Interviewer: The target is a pentapeptide repeat-containing protein from a Poribacteria bacterium.

Target sequence: MAERPTLEQVTEWVNFERRDELLAADMTGMVMTGAELWGGNLSGLNFRDCVFSGANLFGSDMREADLRGASLVGADLHRTNLRGAIYDDKTQLPPEFPTEDRGLIHERDLPDEEPND

Starting nanobody, numbered sequentially along the chain: EVQLVESGGGLVQPGGSLRLSCAASGFSISDYWMSWVRQAPGKGLEWVSYIDPEGDDINYADSVKGRFTISRDNSKNTLYLQMNSLRAEDTASYYCARFRLSEGASKVWGQGTLVTVSS

Co-folded model of the target and the binder:
């Protein structure tokens, strides 16, 4: 059973590239306000329902991250790679955020695999 | 061996200035974005500034804008931070780091240099 890490642990793991810990952790719903995650490898991670208000995601790799239900309002997304990141109607994005140009995929557009819900 | 070594820290009075250096070895900084990050005693990491490989895209944390200037000299493989109008809240260990944009992990950190701003 993955334990829920603290924001300090997550920030350390990102900054020192401890991907095994990040992949094993349950970070869903975490409040990431003020987190320093710039240039981090966040690809493929599960950030459902997370709050990134005030987080620094500048230049981060968030390819294929799960952002359903997450809030990105107030995050620094300059040069953040969001290609293949998954969002849904609950995801809070900055006003007029260019989801197609940044390569995000709405949950309704995912290939239909074995439904679990 | 990839290494970053900071220097130039020390004790300075409020209103004073310091210039930090970050010397790289084992790689060329010309291929990387570089940043300064600081950690005050007992606090978390605080990003200070970044600069792109060519020196054209530079940004600062709001807390240091107008007082700190990041620069790089790729021919000397060295990153700099000019810190002016220093305040007590700038007291921290200052680390330089390299990173690549958006292409997976490549972050490497120096060991830090201590800046103490005190009367």
């Amino acid at each position: 059973m993955a334990e829920r890490p603290t924001l300090e642990q997550v920030t350390e793991w990102v900054n020192f590239e401890r991907r095994d810990e990040l992949l094993a952790a349950d970070m869903t719903g975490m409040v990431m306000t003020g987190a320093e995650l710039w240039g981090g490898n966040l690809s493929g991670l599960n950030f459902r329902d997370c709050v990134f208000s005030g987080a620094n995601l500048f230049g981060s790799d968030m390819r294929e991250a799960d952002l359903r239900g997450a809030s990105l309002v107030g995050a620094d997304l300059h040069r953040t790679n969001l290609r293949g990141a998954i969002y849904d109607d609950k995801t809070q994005l900055p006003p007029e955020f260019p989801t197609e140009d940044r390569g995000l995929i709405h949950e309704r557009d995912l290939p239909d695999e074995e439904p679990n819900d | 061996e990839v290494q970053l070594v900071e220097s130039g820290g020390g004790l300075v009075q409020p209103g004073g200035s310091l210039r930090l250096s970050c010397a790289a070895s084992g790689f060329s900084i010309s291929d990387y974005w570089m940043s300064w990050v600081r950690q005050a005693p007992g606090k978390g990491l605080e990003w200070v500034s970044y600069i792109d490989p060519e020196g054209d895209d530079i940004n600062y944390a709001d807390s240091v804008k107008g007082r700190f200037t990041i620069s790089r000299d790729n021919s000397k493989n060295t990153l700099y931070l000019q810190m002016n109008s220093l305040r007590a809240e700038d007291t921290a260990s200052y680390y330089c780091a390299r990173f690549r944009l958006s292409e997976g992990a490549s972050k490497v950190w120096g060991q830090g240099t201590l800046v103490t701003v005190s009367s």

All structures and binding effects here are computed, not measured.

Interviewer: The first step is L101H, in the nanobody's CDR3. What does it do?

Designer: The leucine packs against the target's F58 and R79. With histidine, predicted affinity falls sharply. The new ring touches only G59 on the target, and although framework residues L45 and W47 pick up contacts, they do not compensate. A polar ring probably suits this spot less well than an aliphatic side chain.

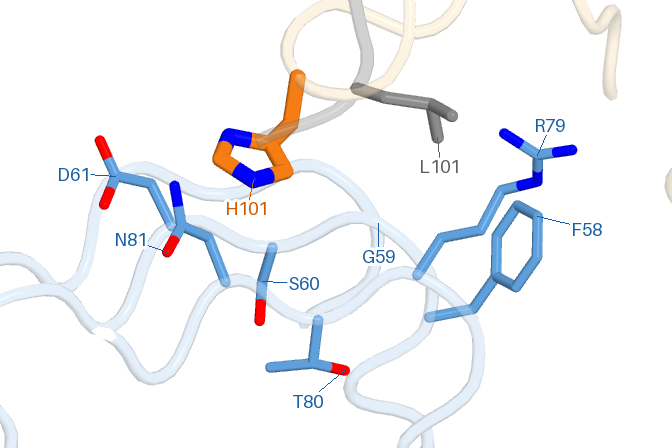
L101H near target F58, G59 and R79, with the old side chain gray, the new one orange and target residues blue. Each close-up shows one of several predicted models, with close polar atoms joined by dashes; a bond that most other predictions lack is treated as absent in the text.

Interviewer: What about F99Y together with L101A?

Designer: F99, also in CDR3, lies against the target's W38, G39 and F58, and L101 shares that F58 contact. The pair comes out far behind in the prediction, with no reliable binding pose. The added hydroxyl may not fit, or alanine may leave a gap, but the effects cannot be separated.

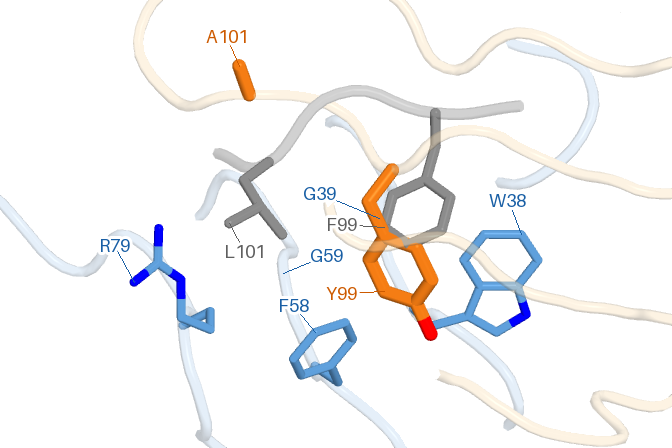
F99Y and L101A near target W38, F58 and R79.

Interviewer: Next come S102Q, A105K and K107F, further along the loop.

Designer: S102 hydrogen-bonds to the target backbone at G59 and R79, and A105 rests on target E17. K107 lies along target W38 and G39, with hydrogen bonds to N15, E17 and the W38 backbone. Predicted affinity is much lower, and the complex becomes uncertain. Phenylalanine cannot make lysine's side-chain hydrogen bonds, though any of the mutations could contribute.

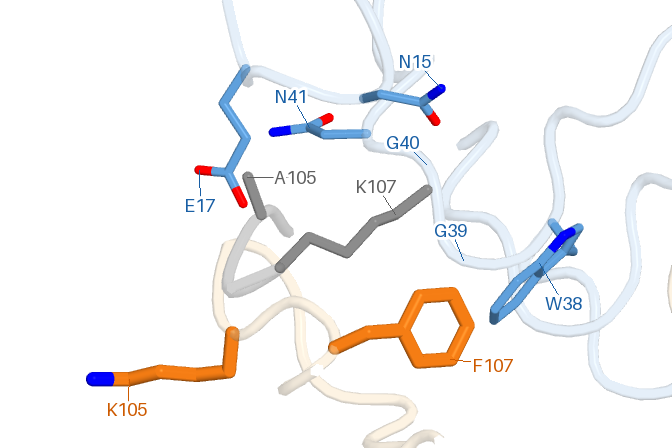
K107F and A105K near target N15, E17 and W38.

Interviewer: And S102R with E103W?

Designer: Besides its hydrogen bonds, S102 touches target N81, while E103 only grazes the target's D61 and R63. Predicted affinity falls a long way, and no dependable pose emerges. An arginine near target R79 might be repelled, but the bulky tryptophan could equally be responsible.

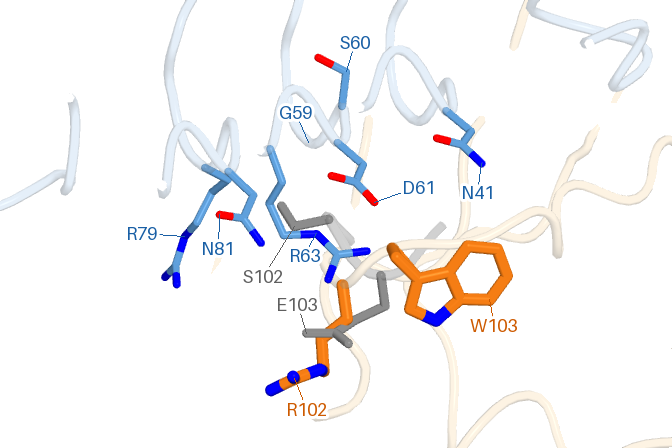
S102R and E103W near target D61, R63 and R79.

Interviewer: How does S102P fare alone?

Designer: It replaces the serine that bonds to target G59 and R79, and it comes out behind in the prediction. Proline touches target N81 and makes a backbone hydrogen bond there, but the original bonds vanish, as does the one from binder W47 to target E36. Proline has neither a backbone NH nor a hydroxyl to donate, which likely explains part of the loss.

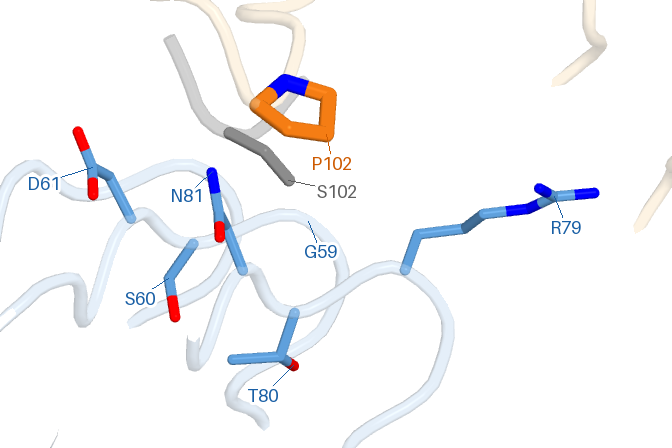
S102P near target G59, R79 and N81.

Interviewer: What happens with L101N, E103N and K107L?

Designer: These change the leucine on target F58 and R79, the glutamate at the edge of the interface, and the lysine bonded to target N15 and W38. Predicted affinity is far lower, without a trustworthy pose. A nonpolar contact turns polar and a hydrogen-bonding side chain turns nonpolar, and either could be costly.

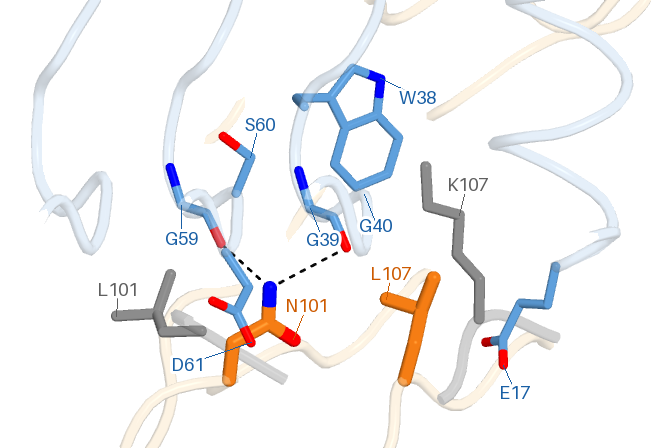
K107L and L101N near target E17, W38 and G59.

Interviewer: The next step combines G104K, S106R and K107R.

Designer: G104 and S106 use their backbones to bond to the target's D61 and E17, respectively, and K107 reaches target N15 and W38. The design comes out well behind in the prediction and has no convincing pose. Positive charge near acidic residues sounds attractive, but these long side chains may not fit together.

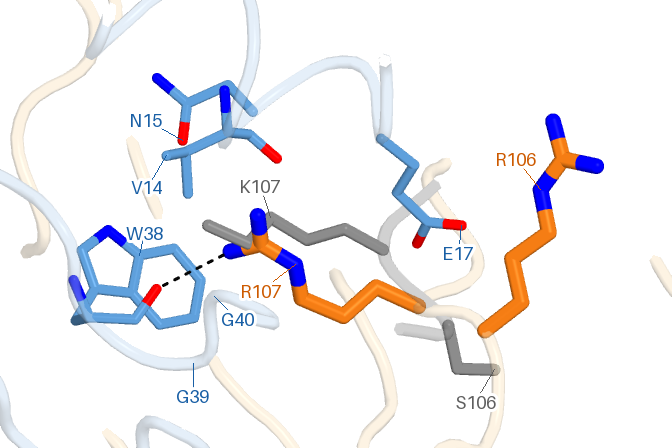
K107R and S106R near target N15, E17 and W38.

Interviewer: What does F99N do by itself?

Designer: It removes the ring that contacts target W38, G39 and F58. Predicted affinity falls steeply, and the binder can no longer be placed with confidence. This time the loss belongs to one position. Small, polar asparagine presumably cannot cover that aromatic patch.

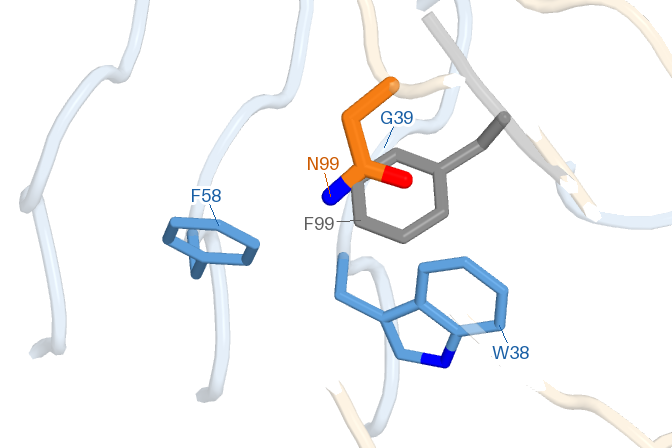
F99N near target W38, G39 and F58.

Interviewer: How about Y50R, S102Y and S106Y?

Designer: Y50, in CDR2, packs on target F58. S102 bonds to target G59 and R79, and S106 to target E17. Predicted affinity rises, and this design becomes the template. R50 keeps the F58 contact and adds a salt bridge to target D76. Y102 lies against target R79, with a backbone bond to N81. Y106 rests on target E17, and A105 now touches target G40. The salt bridge is a plausible contributor, although the gain belongs to the set.

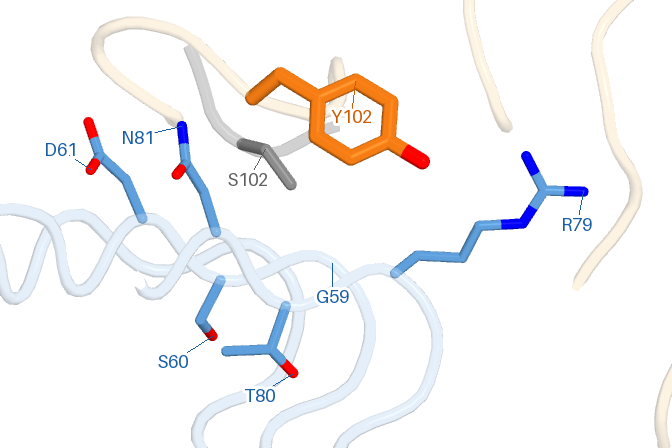
S102Y near target G59, R79 and N81.

Interviewer: From that template, what does Y106N do?

Designer: It replaces the ring resting on target E17. Predicted affinity is about unchanged, so the template keeps its tyrosine. Asparagine bonds to E17 through its backbone, and A105 loses contact with target G40. The ring at 106 appears dispensable.

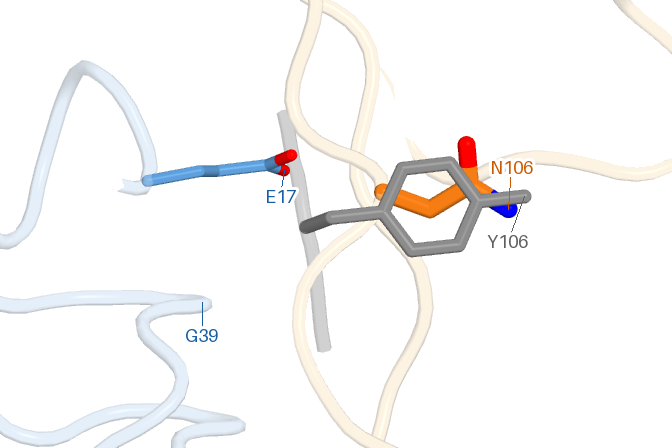
Y106N near target E17 and G39.

Interviewer: And R50W with F99H?

Designer: R50 pairs with target D76 and touches F58, while F99 covers target W38, G39 and F58. This comes out far behind in the prediction, with no reliable pose. Tryptophan cannot form the salt bridge, and histidine is smaller and more polar than phenylalanine, so both may hurt.

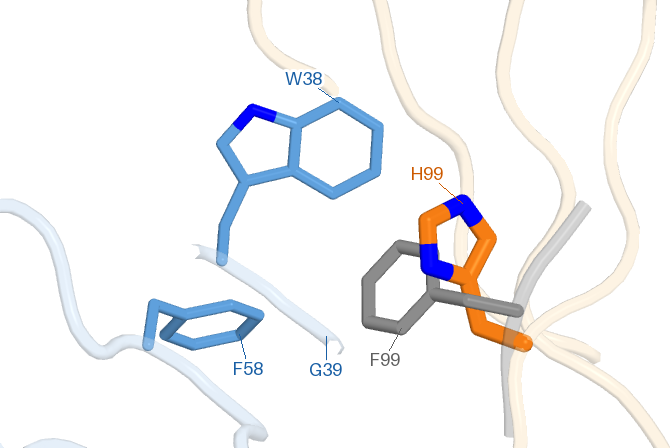
F99H near target W38, G39 and F58.

Interviewer: What about K107N alone?

Designer: The lysine still runs along target W38 and G39 and bonds to N15 and the W38 backbone. With asparagine, predicted affinity is much lower and the pose is uncertain. Polarity alone seems insufficient. The site probably needs lysine's long carbon chain and the charged amine at its tip.

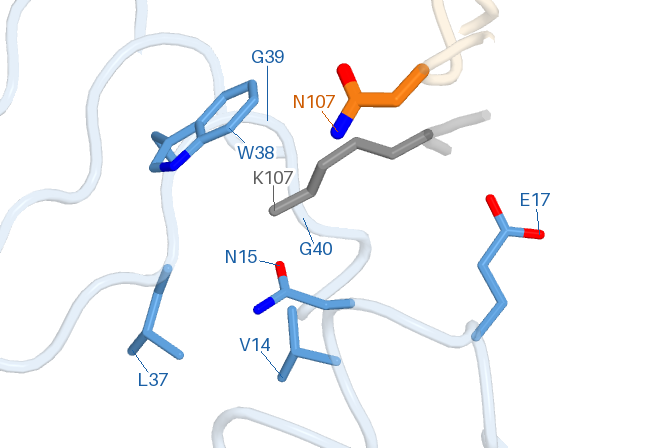
K107N near target N15, W38 and G39.

Interviewer: Next is G104R.

Designer: The glycine contributes a backbone hydrogen bond to target D61. Predicted affinity falls. Arginine forms a salt bridge with D61, touches target N41 and bonds to target S43, but it also comes close to the target's R63. That repulsion, together with the lost backbone bond, may outweigh the additions.

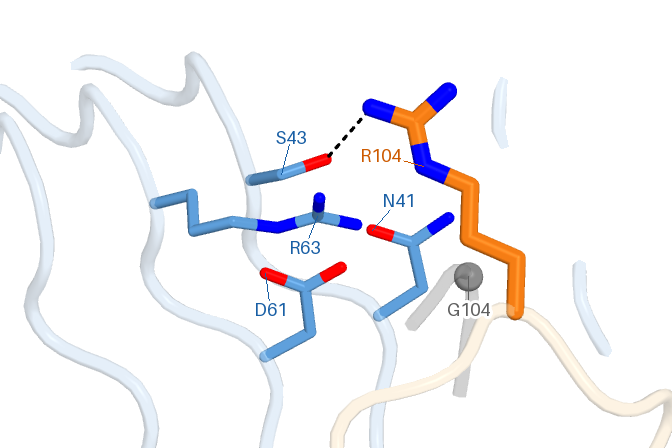
G104R near target N41, S43, D61 and R63.

Interviewer: What does A97T do, at the base of CDR3?

Designer: In the template, the alanine just brushes target W38. The mutation comes out behind in the prediction. Threonine packs against W38, but framework W109 loses its own contact with that ring. The branched side chain may crowd out a more useful partner.

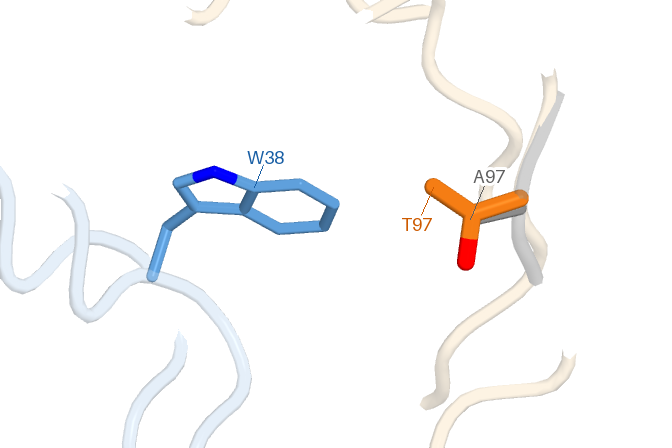
A97T beside target W38.

Interviewer: How do L101V and Y106K fare together?

Designer: L101 now touches target G59 and R79, and Y106 rests on target E17. The pair comes out ahead in the prediction and is carried into the template. Valine keeps leucine's contacts and also meets target F58, while Y102 gains a backbone bond to target G59 and a contact with T80. K106 stays against E17, though without a salt bridge, and A105 leaves target G40. The compact valine may let the loop settle better, but its share is not isolated.

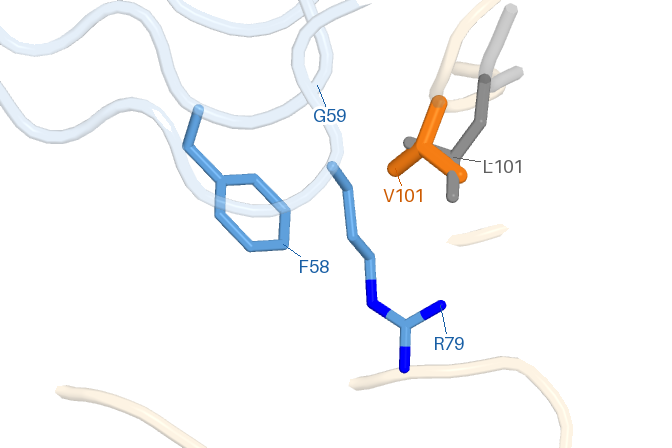
L101V near target F58, G59 and R79.

Interviewer: Then V101I with Y102K?

Designer: V101 contacts target F58, G59 and R79. Y102 lies over target R79, T80 and N81, with backbone bonds to G59 and N81. Predicted affinity is lower. Isoleucine misses F58, and lysine finds no stable contact. Either the longer side chain at 101 or the missing ring at 102 could unseat this stretch.

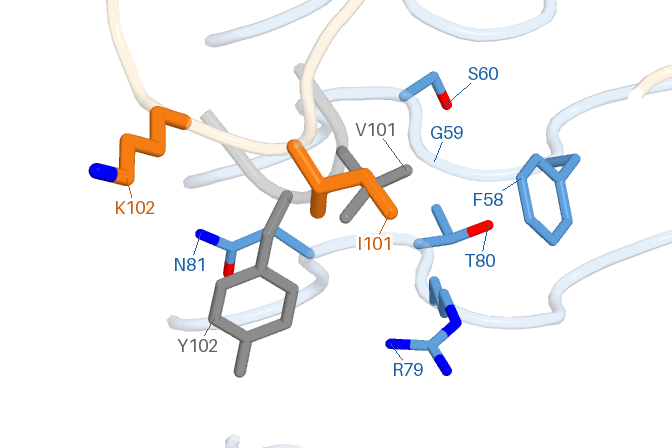
V101I and Y102K near target F58, R79 and N81.

Interviewer: What happens with G104Y?

Designer: The glycine still has only its backbone bond to target D61. Predicted affinity rises, and the tyrosine joins the template. It preserves that bond, packs against the target's E17, G40, N41 and D61, and hydrogen-bonds to E17. There is evidently room here, and a neutral ring seems to fill it without the charge conflict that arginine meets.

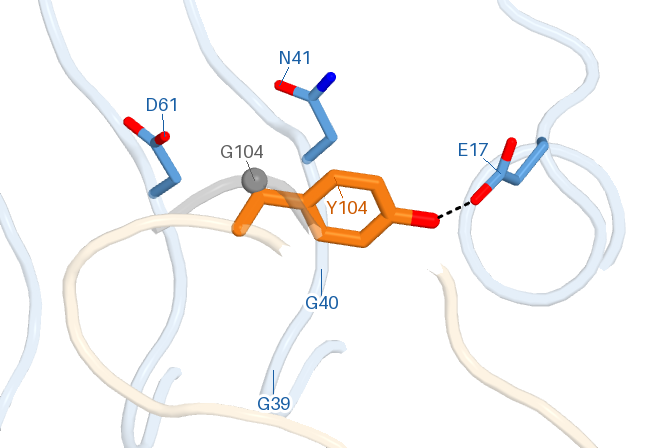
G104Y near target E17, G40, N41 and D61.

Interviewer: What about S35W, F99Q and K106D?

Designer: S35, in CDR1, touches target W38, F99 covers target W38, G39 and F58, and K106 rests on target E17. Predicted affinity falls heavily. W35 reaches both W38 and F58, Q99 bonds to the target backbone at F58 and G59, and D106 makes a backbone bond to E17. However, binder W47 loses W38, and V101 loses F58 and R79. The new contacts probably come at the expense of better nonpolar packing, and aspartate beside E17 may add repulsion.

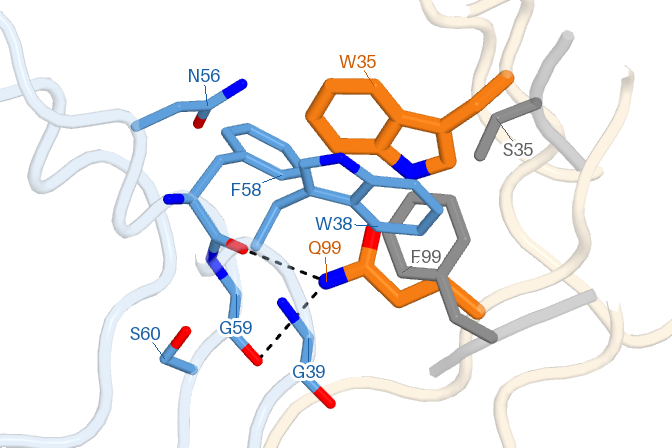
F99Q and S35W near target W38, F58 and G59.

Interviewer: And R50I?

Designer: The arginine packs on target F58 and pairs with D76. With isoleucine, the design comes out far behind in the prediction. The F58 contact survives but the salt bridge is gone, which suggests that the charge pair matters a good deal.

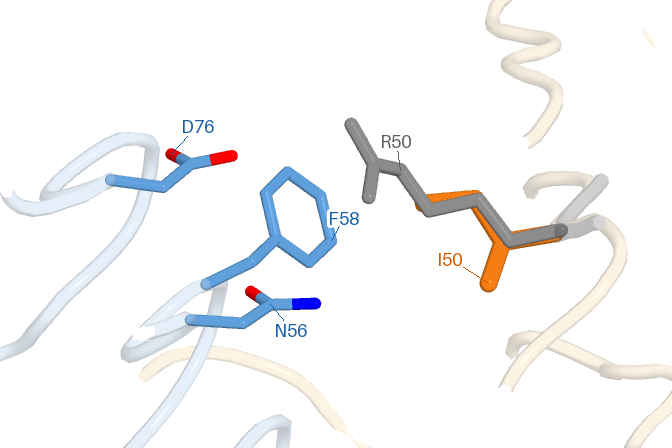
R50I near target F58 and D76.

Interviewer: Which design is best overall?

Designer: The template carrying Y50R, L101V, S102Y, G104Y and S106K. Its predicted affinity is far higher than the starting nanobody's, and its interface is modelled with confidence.

Final sequence: EVQLVESGGGLVQPGGSLRLSCAASGFSISDYWMSWVRQAPGKGLEWVSRIDPEGDDINYADSVKGRFTISRDNSKNTLYLQMNSLRAEDTASYYCARFRVYEYAKKVWGQGTLVTVSS

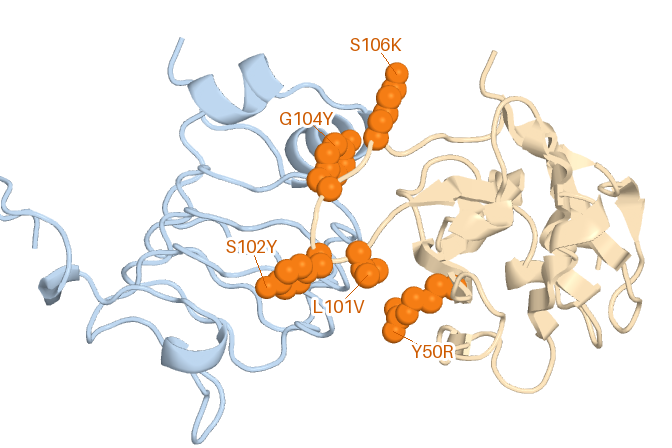
The final complex, with the target pale blue, the binder pale orange and side chains that differ from the start as orange spheres.

Interviewer: So what does this target want from a binder?

Designer: The predictions favor nonpolar cover for the target's W38 and F58, with phenylalanine at binder position 99 and a compact aliphatic residue such as valine at 101. Binder W33, V37, W47 and W109 complete that packing in the model. Around it, they favor well-placed polar partners: lysine at 107 for target N15 and the W38 backbone, and arginine at 50 for target D76. The unchanged binder D57 pairs with target R79. Tyrosine suits 104, between target E17 and D61, and the best design also has one at 102, along target R79 to N81. Position 106 looks more tolerant.

The predictions disfavor small polar replacements at 99 or 107, histidine at 101, proline at 102, added bulk at 97, a positive charge at 104 near target R63, and giving up the salt bridge at 50. An extra contact is not enough when it displaces existing packing or brings like charges together.